A nanobody against a Costars domain-containing protein from Agaricomycetidae

The site on this Costars domain-containing protein from Agaricomycetidae posed a problem of mixed chemistry. Its helices and loops presented methionine, leucine and isoleucine side chains alongside charges of both signs, polar amides and exposed backbone. A binder had to cover the nonpolar surface without leaving the neighboring polar groups cut off from water and short of partners.

The target sequence, possibly one domain of the full protein, was: MMISLEEQIQNLVDIIKEHGSPSDDGKLSITFGNLLSKTHSDALNMTLRKAKKKGNISFDGEILMQGRKVSGRNPEADDDVQIVLLNEEVK

The starting nanobody was: EVQLVESGGGLVQAGGSLRLFCAASGFTLSTYDVAWLRQAPGKRREWVAMIYKNGGPDYADSVKDRFTISRDNAKNTVSLQMNSLKPEDTAIYFCAAEGRGPGGSGVYYVHWGQGTQVTVSS

Computed backbone of the complex, before any changes:
């Protein structure tokens, strides 16, 4: 029923390893939009924030959200934000 | 119609307090993660706080221990208690509700309010 933070982060890392692509520096990355389509997590933003703090991943920002559906504000979408795998070892 | 409306903003002196409210109509906030964000003139949008649908609150480091986010499912609202306010907290504050909606079936969407101004004078 309840899975640990470590398991949640491991699932995130596994998705990046399976579905990610090499970035310019050779590290695996996935866009936030693609991550959304691969995960079933109801705790995705919590997992992303904790994984970033632990050093497993990096991305620009703190909390990622799809863009506003209000006219004129589409440039604030986070769908293209790259989530980069830094350390696949989950402690 | 689906709406989020922020309220509670205003002018306050440094060291003071304000409580912001985020009220939803046309949908149920309890099934969403709810965030507060802020944007000062000429600056990028900054995340402030989050309350998860199945968990407790989370805060940006710059507001930790000064701000408290709370959820009131009976009123379909989320609030942000802001204490020990600083001039640097001056911004338009927005709430946003995000999640996969009922059933969790792959549609990820965000509802945004229009914002409420908070001005902290020194």
């Amino acid at each position: 029923m309840m899975i640990s933070l470590e398991e949640q982060i491991q699932n995130l890392v596994d998705i990046i390893k399976e579905h990610g692509s090499p970035s310019d520096d050779g590290k695996l990355s996935i866009t936030f939009g693609n991550l959304l389509s691969k995960t079933h997590s109801d705790a995705l933003n919590m997992t992303l924030r904790k994984a970033k703090k632990k050093g497993n991943i990096s991305f620009d920002g703190e909390i990622l959200m799809q863009g506003r559906k209000v006219s004129g504000r589409n440039p604030e979408a986070d769908d293209d934000v790259q989530i980069v795998l830094l350390n696949e070892e989950v402690k | 119609e689906v709406q989020l409306v922020e309220s509670g903003g205003g002018l306050v002196q440094a060291g003071g307090s304000l409580r912001l409210f985020c009220a939803a109509s046309g949908f149920t906030l309890s099934t969403y993660d709810v965030a507060w964000l802020r944007q000062a003139p000429g600056k990028r949008r900054e995340w402030v706080a989050m309350i998860y649908k199945n968990g407790g609150p989370d805060y940006a480091d710059s507001v930790k221990d000064r701000f408290t986010i709370s959820r009131d499912n009976a009123k379909n609202t989320v609030s942000l208690q802001m204490n020990s306010l600083k001039p640097e907290d001056t911004a338009i504050y927005f709430c946003a509700a995000e999640g996969r909606g009922p059933g969790g079936s792959g549609v990820y969407y965000v509802h945004w309010g229009q914002g409420t101004q908070v001005t902290v004078s020194s």

All structures and binding outcomes here were predicted by computer, and none was measured. Residues were numbered sequentially along each chain, not by an antibody scheme. Each design was made from, and compared with, the best one so far, called the incumbent.

The first design carried R100I in CDR3, where the arginine had hydrogen-bonded to the backbone of target T39. When this edit was applied, binding was predicted to persist essentially unchanged. The isoleucine rested against target D42 instead, and that contact may have offset the lost bond. The starting nanobody remained the incumbent.

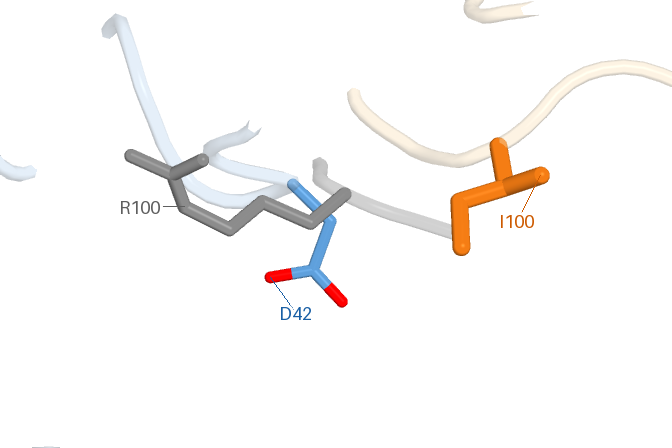
R100I is shown beside target D42, with the old binder laid onto the new pose, the old side chain gray, the new one orange and the target blue. Throughout, dashed lines are the polar contacts of just the one model drawn; a bond that most other predictions lack is treated as absent in the text.

K53V replaced a CDR2 lysine that had formed a salt bridge with target D42. With this edit, the binder's modelled hold on the target was about the same, and the lysine was kept. The valine found no lasting partner, while binder N54 settled against target M2, which perhaps compensated for the missing charge pair.

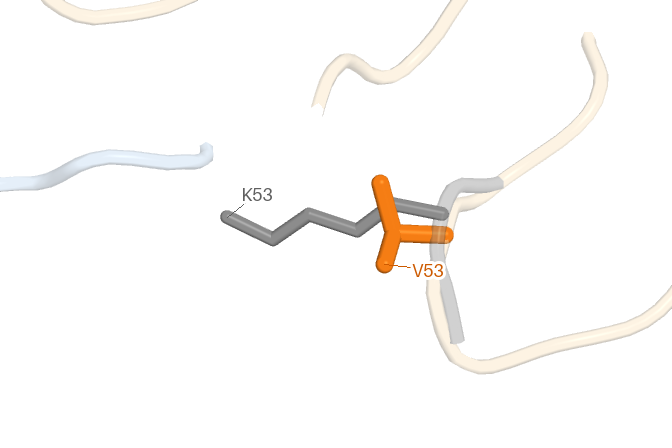
K53V is shown with the old binder laid onto the new pose and no target residue near enough to draw.

N54F changed the next CDR2 residue, an asparagine that had no consistent contact with the target in the incumbent. This design was predicted to bind more tightly and became the incumbent. The phenylalanine lay against target D42. A ring cannot pair with that residue's charge, so the gain probably came from covering surface that the smaller amide had left open.

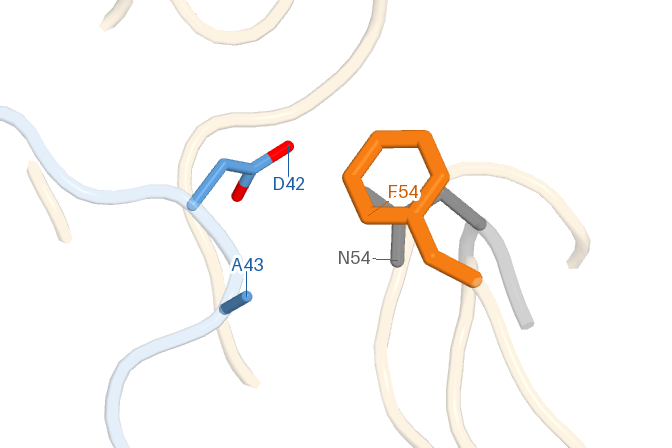
N54F is shown with target D42 and A43.

E98M, V107T and Y109E came together in CDR3. Binder E98 had hydrogen-bonded to target N45 and touched M65, V107 had grazed target R68, and Y109 had leaned on target V70. These edits reinforced the computed interaction, and all three were carried forward. M98 stayed on target M65 and E109 on target V70, while T107 made no lasting contact. Target N45 gained a hydrogen bond from binder D33 and packing from binder M50 and Y52, although binder R45 lost its bonds to target E76 and D78. Methionine plausibly suited the nonpolar M65 better than a carboxylate had, but no single edit could be credited.

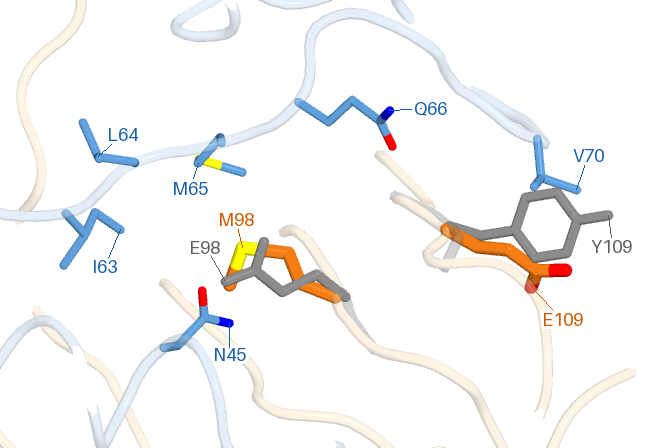
E98M and Y109E are shown with target residues including N45, M65 and V70.

M98R put a positive charge in place of the methionine lying against target M65. Applied to the incumbent, it strongly disfavored predicted binding and was dropped. The arginine still touched M65 and hydrogen-bonded to target N45 and the L64 backbone. Nearby, binder R100 gave up its bonds to the backbone of target T39 and S41 and formed a salt bridge with D42. The new polar contacts apparently could not repay the cost of placing a charge beside M65 and rearranging the loop.

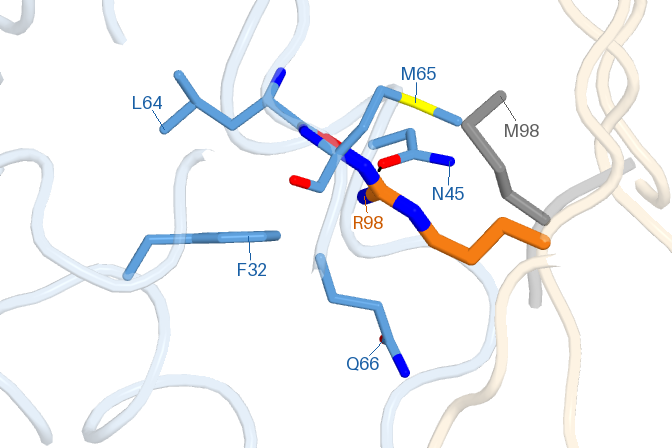
M98R is shown with target F32, N45, L64, M65 and Q66.

K53V was then tried on the current incumbent, in which the lysine both packed against target D42 and formed a salt bridge with it. When the edit was applied here, binding was expected to weaken, so the lysine stayed. The valine again had no stable partner, and the contacts of binder M50 with target N45 and of binder R100 with the target S41 backbone disappeared. An edit that had once been neutral now carried a cost, perhaps because position 54 was already engaged and had no compensation left to offer.

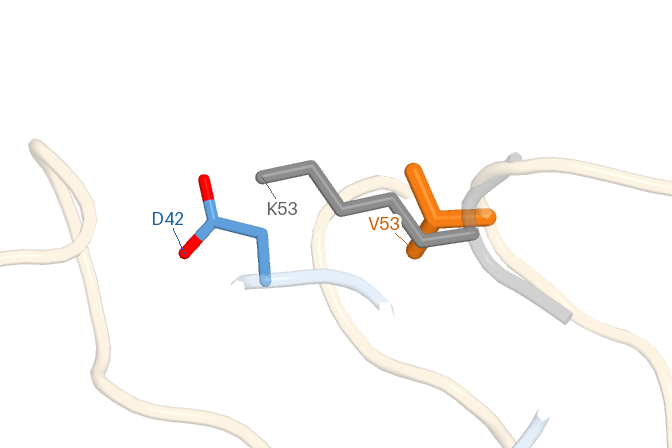
K53V is shown with target D42.

The next design combined Y52E, F54Y and Y59H in CDR2. Binder Y52 had covered target N45 and M46, F54 had lain against target M2 and D42, and Y59 had brushed target R49. With these edits, the predicted hold loosened, and none was kept. E52 retained only M46, and H59 had no regular contact. Y54 preserved the ring's packing, reached target A43 and hydrogen-bonded to D42. Exchanging an aromatic ring for a charge beside M46 may have outweighed those gains, though the edits were not separated.

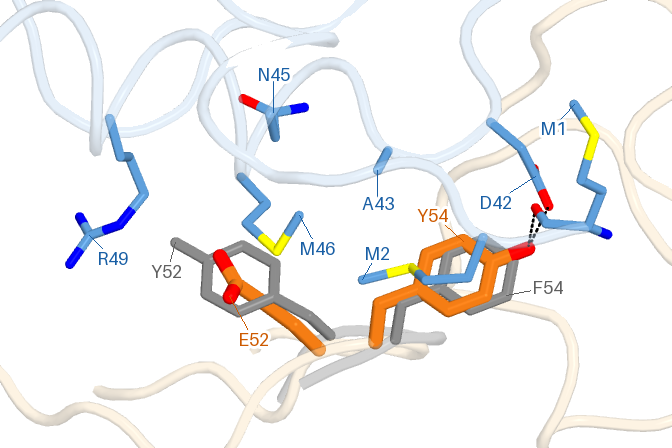
F54Y and Y52E are shown with target residues including M2, D42, A43, N45 and M46.

T31R, D58Y and Y108E altered one residue in each CDR. Binder T31 had just reached target D42, D58 had formed a salt bridge with target R49, and Y108 had packed against target L36 and Q66 while hydrogen-bonding to N45. This design was predicted to bind far more loosely and was discarded. It could not be placed reliably on the target, so there were no new contacts to interpret. Removing a salt bridge and an aromatic contact at once was a plausible cause.

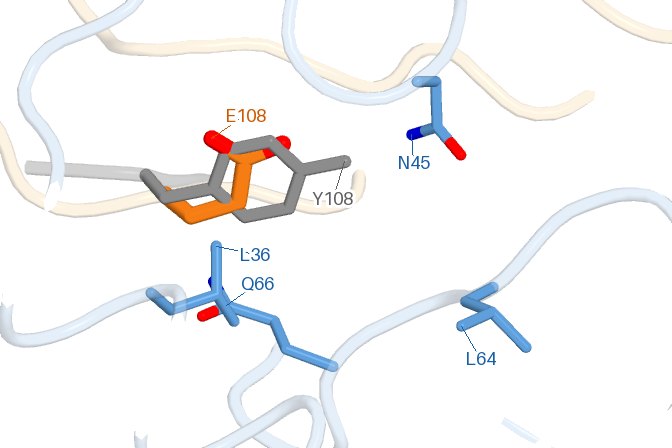
Y108E is shown with target L36, N45, L64 and Q66.

V110E replaced a CDR3 valine whose backbone had hydrogen-bonded to that of target V70. Owing to this edit, the modelled interaction was reinforced, and the design became the incumbent. The glutamate lay along target M65 and Q66 and hydrogen-bonded to the backbone of Q66 and G67, while binder Y108 lost its bond to target N45. The longer side chain probably suited this loop in two ways, offering methylene groups for packing and a carboxylate for the backbone amides.

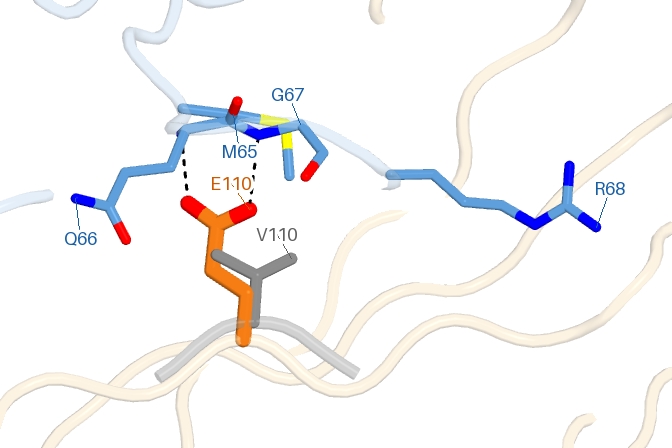
V110E is shown with target M65, Q66, G67 and R68.

G104F added a ring at a CDR3 glycine that had only skimmed target H40 and D42. Applied to the incumbent, it was neutral for predicted binding and was not adopted. The phenylalanine made no persistent contact, and binder K53 stopped packing against target D42. The added bulk seemed to have no target surface to settle on.

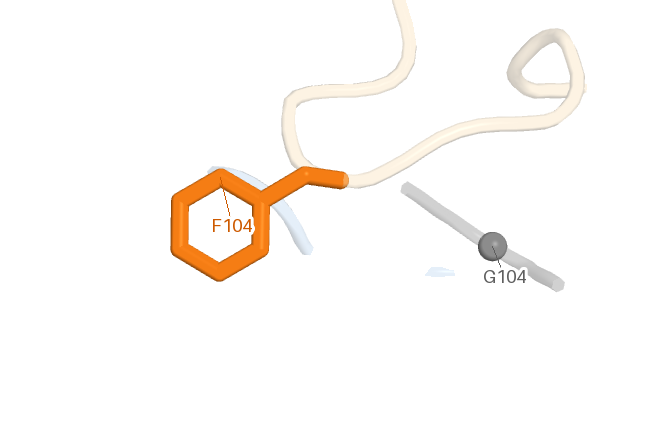
G104F is shown with the old binder laid onto the new pose and no target residue near enough to draw.

D58Q removed the charge from the CDR2 aspartate that had packed against target R49 and formed a salt bridge with it. When it was applied, the computed binding weakened, and the aspartate was retained. The glutamine still hydrogen-bonded to R49, but the backbone of binder Y59 lost its own bond to that arginine, and binder M50 left target N45. A neutral amide was probably less able than a carboxylate to hold R49 in position.

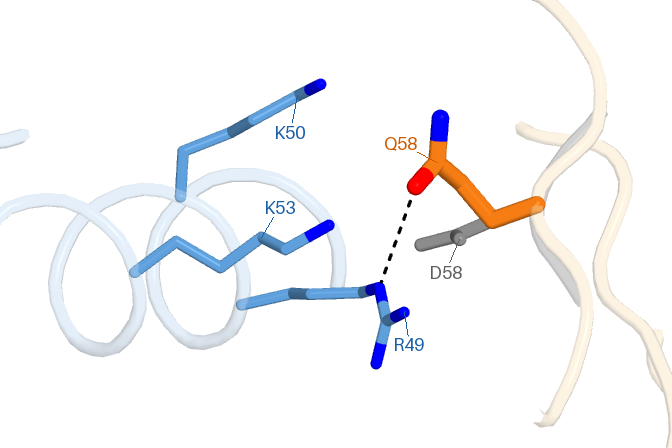
D58Q is shown with the target's R49, K50 and K53.

D33Q lengthened and neutralized the CDR1 residue that had hydrogen-bonded to target N45. With this edit, the binder's modelled grip slackened, and the incumbent stood. The glutamine kept a hydrogen bond to N45 and also packed against it, while binder M50 lost its contact there. The longer side chain may have crowded M50 away, although the missing charge could also have mattered.

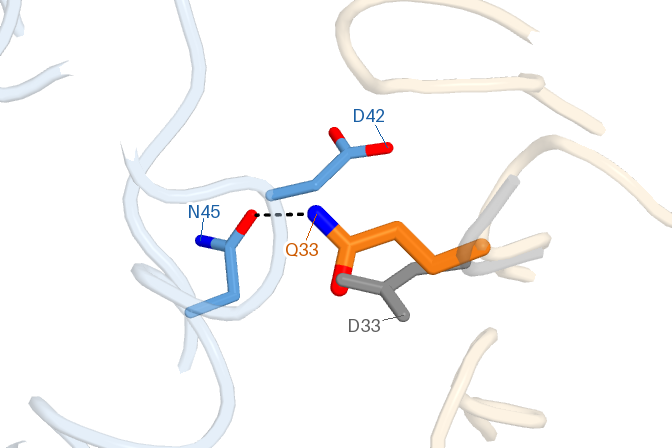
D33Q is shown with target D42 and N45.

E110T shortened the CDR3 residue that had lain along target M65 and Q66 and bonded to the Q66 and G67 backbone. This design was predicted to bind about as well as the incumbent, which kept its glutamate. The threonine packed against Q66 and hydrogen-bonded to it through both side chain and backbone. Binder Y108 and R45 regained their bonds to target N45 and E76, respectively, while binder R100 lost one to target L36. Since glutamate had beaten valine and threonine matched glutamate, hydrogen bonding to this loop seemed more important than charge.

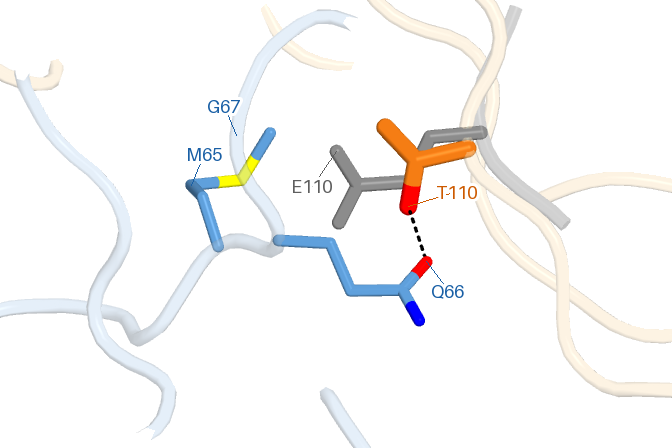
E110T is shown with target M65, Q66 and G67.

F54L in CDR2 was combined with A96L and G101Q in CDR3. Binder F54 had covered target M2 and D42, whereas A96 had only grazed target M65 and G101 had only grazed target D42. These edits severely undermined the predicted interaction and were set aside. L54 kept both partners, L96 reached M65, and Q101 found no stable contact. Binder M98 came off target M65, and binder M50 off target N45. The leucine at 96 may have displaced a better-fitting methionine, but the loss of the ring or of glycine's flexibility could equally have contributed.

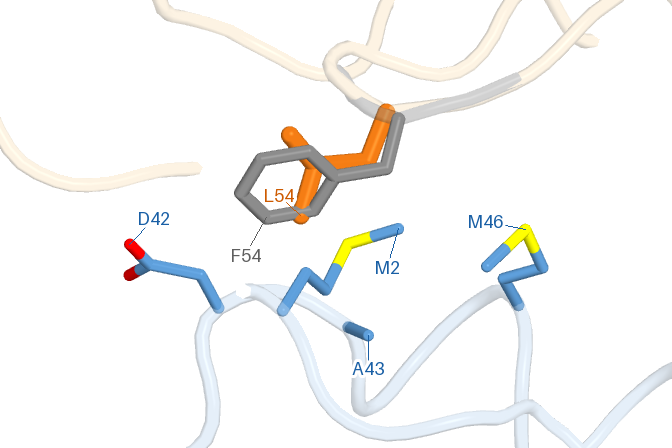
F54L is shown with target M2, D42, A43 and M46.

R100S shortened the CDR3 arginine, which by now hydrogen-bonded to the backbone of target L36, T39 and S41 and rested on H40. Applied to the incumbent, it disfavored modelled binding and was not kept. The serine bonded to target D42 instead, and was presumably too short to span the carbonyls that the guanidinium group had reached. Isoleucine may have been tolerated earlier because the arginine then had only its T39 bond to lose.

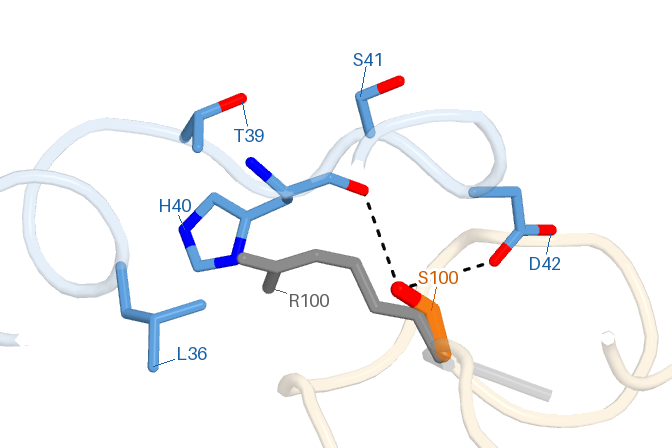
R100S is shown with target L36, T39, H40, S41 and D42.

Y59W enlarged a CDR2 residue that had hydrogen-bonded to target R49 through its backbone. When this edit was applied, binding was expected to stay much as it was, and the tyrosine remained. The tryptophan made the same bond, which suggested that the choice of ring mattered little where the main chain supplied the contact.

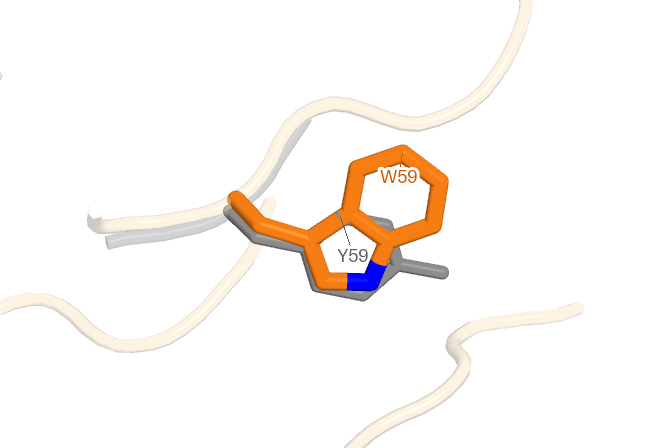
Y59W is shown with no target residue near enough to draw.

D33N in CDR1 came with R100G and Y108F in CDR3. Binder D33 had bonded to target N45, R100 had held the backbone of target L36, T39 and S41, and Y108 had lain against target L36 and Q66. With these edits, the predicted hold loosened greatly, and the incumbent was unchanged. N33 bonded to N45 and the target D42 backbone, and F108 packed against target L36 and L44, but G100 scarcely reached D42. Binder M50 also left N45. The arginine's lost bonds probably explained part of the decline, as R100S had suggested, but each edit's share was unknown.

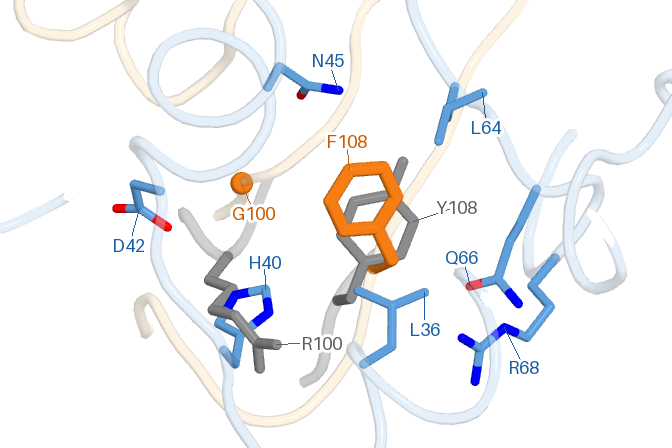
Y108F and R100G are shown with target residues including L36, H40, D42 and Q66.

F54K and D58Q in CDR2 were joined by G104Y in CDR3. Binder F54 had packed against target M2 and D42, D58 had paired with target R49, and G104 had skimmed target H40 and D42. This design was computed to bind far more loosely and was rejected. K54 only brushed target M2 and M46, and Y104 had no lasting partner. Q58 hydrogen-bonded to R49, with the same losses at binder M50 and Y59 as before. D58Q alone had cost less, so the other edits likely added to the damage. F54K was the stronger suspect, because a ring at 104 had been tolerated.

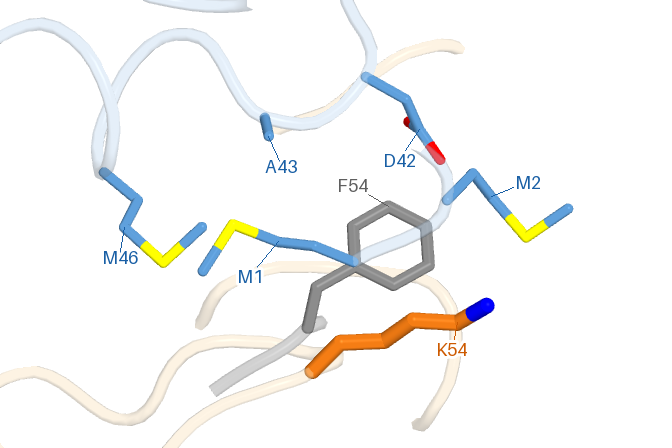
F54K is shown with target M1, M2, D42, A43 and M46.

The best design overall carried N54F, E98M, V107T, Y109E and V110E. It was predicted to bind far better than the starting nanobody, and its interface was modelled with confidence.

Its sequence was: EVQLVESGGGLVQAGGSLRLFCAASGFTLSTYDVAWLRQAPGKRREWVAMIYKFGGPDYADSVKDRFTISRDNAKNTVSLQMNSLKPEDTAIYFCAAMGRGPGGSGTYEEHWGQGTQVTVSS

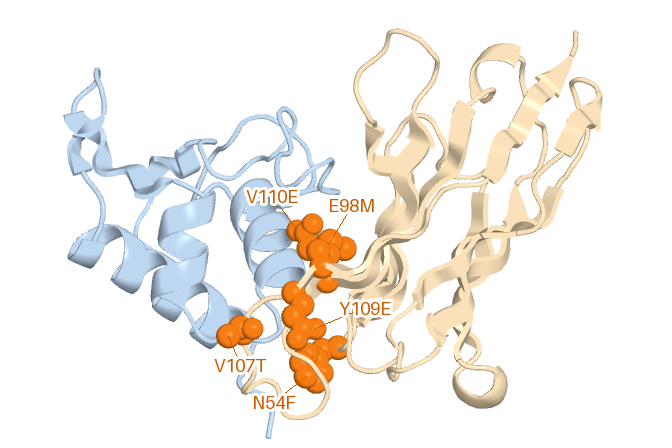
The final complex is shown with the target pale blue, the binder pale orange and the side chains that differ from the start as orange spheres.

The predictions favored a binder that covered the target's nonpolar side chains with uncharged, mostly bulky residues. These were phenylalanine at 54 against target M2 and D42 and, on less isolated evidence, methionine at 98 against target M65 and tyrosine at 52 against target N45 and M46. Binder Y108 covered target L36 but was never edited alone. Binder L37 and W112 on target M65, and binder W47 and M50 on target I63, completed the packing and were never varied.

Around that packing, the predictions favored closely matched polar partners: aspartate at 58 for target R49, lysine at 53 for target D42, a short aspartate at 33 for target N45, and arginine at 100 for the backbone of target L36, T39 and S41. Position 110 did best with a side chain able to hydrogen-bond around target Q66, either glutamate or threonine. Added bulk at binder 59 or 104 brought no predicted gain. The edits to avoid were arginine at 98, glutamine in place of either aspartate, and trimming binder K53 or R100 once the surrounding contacts had formed.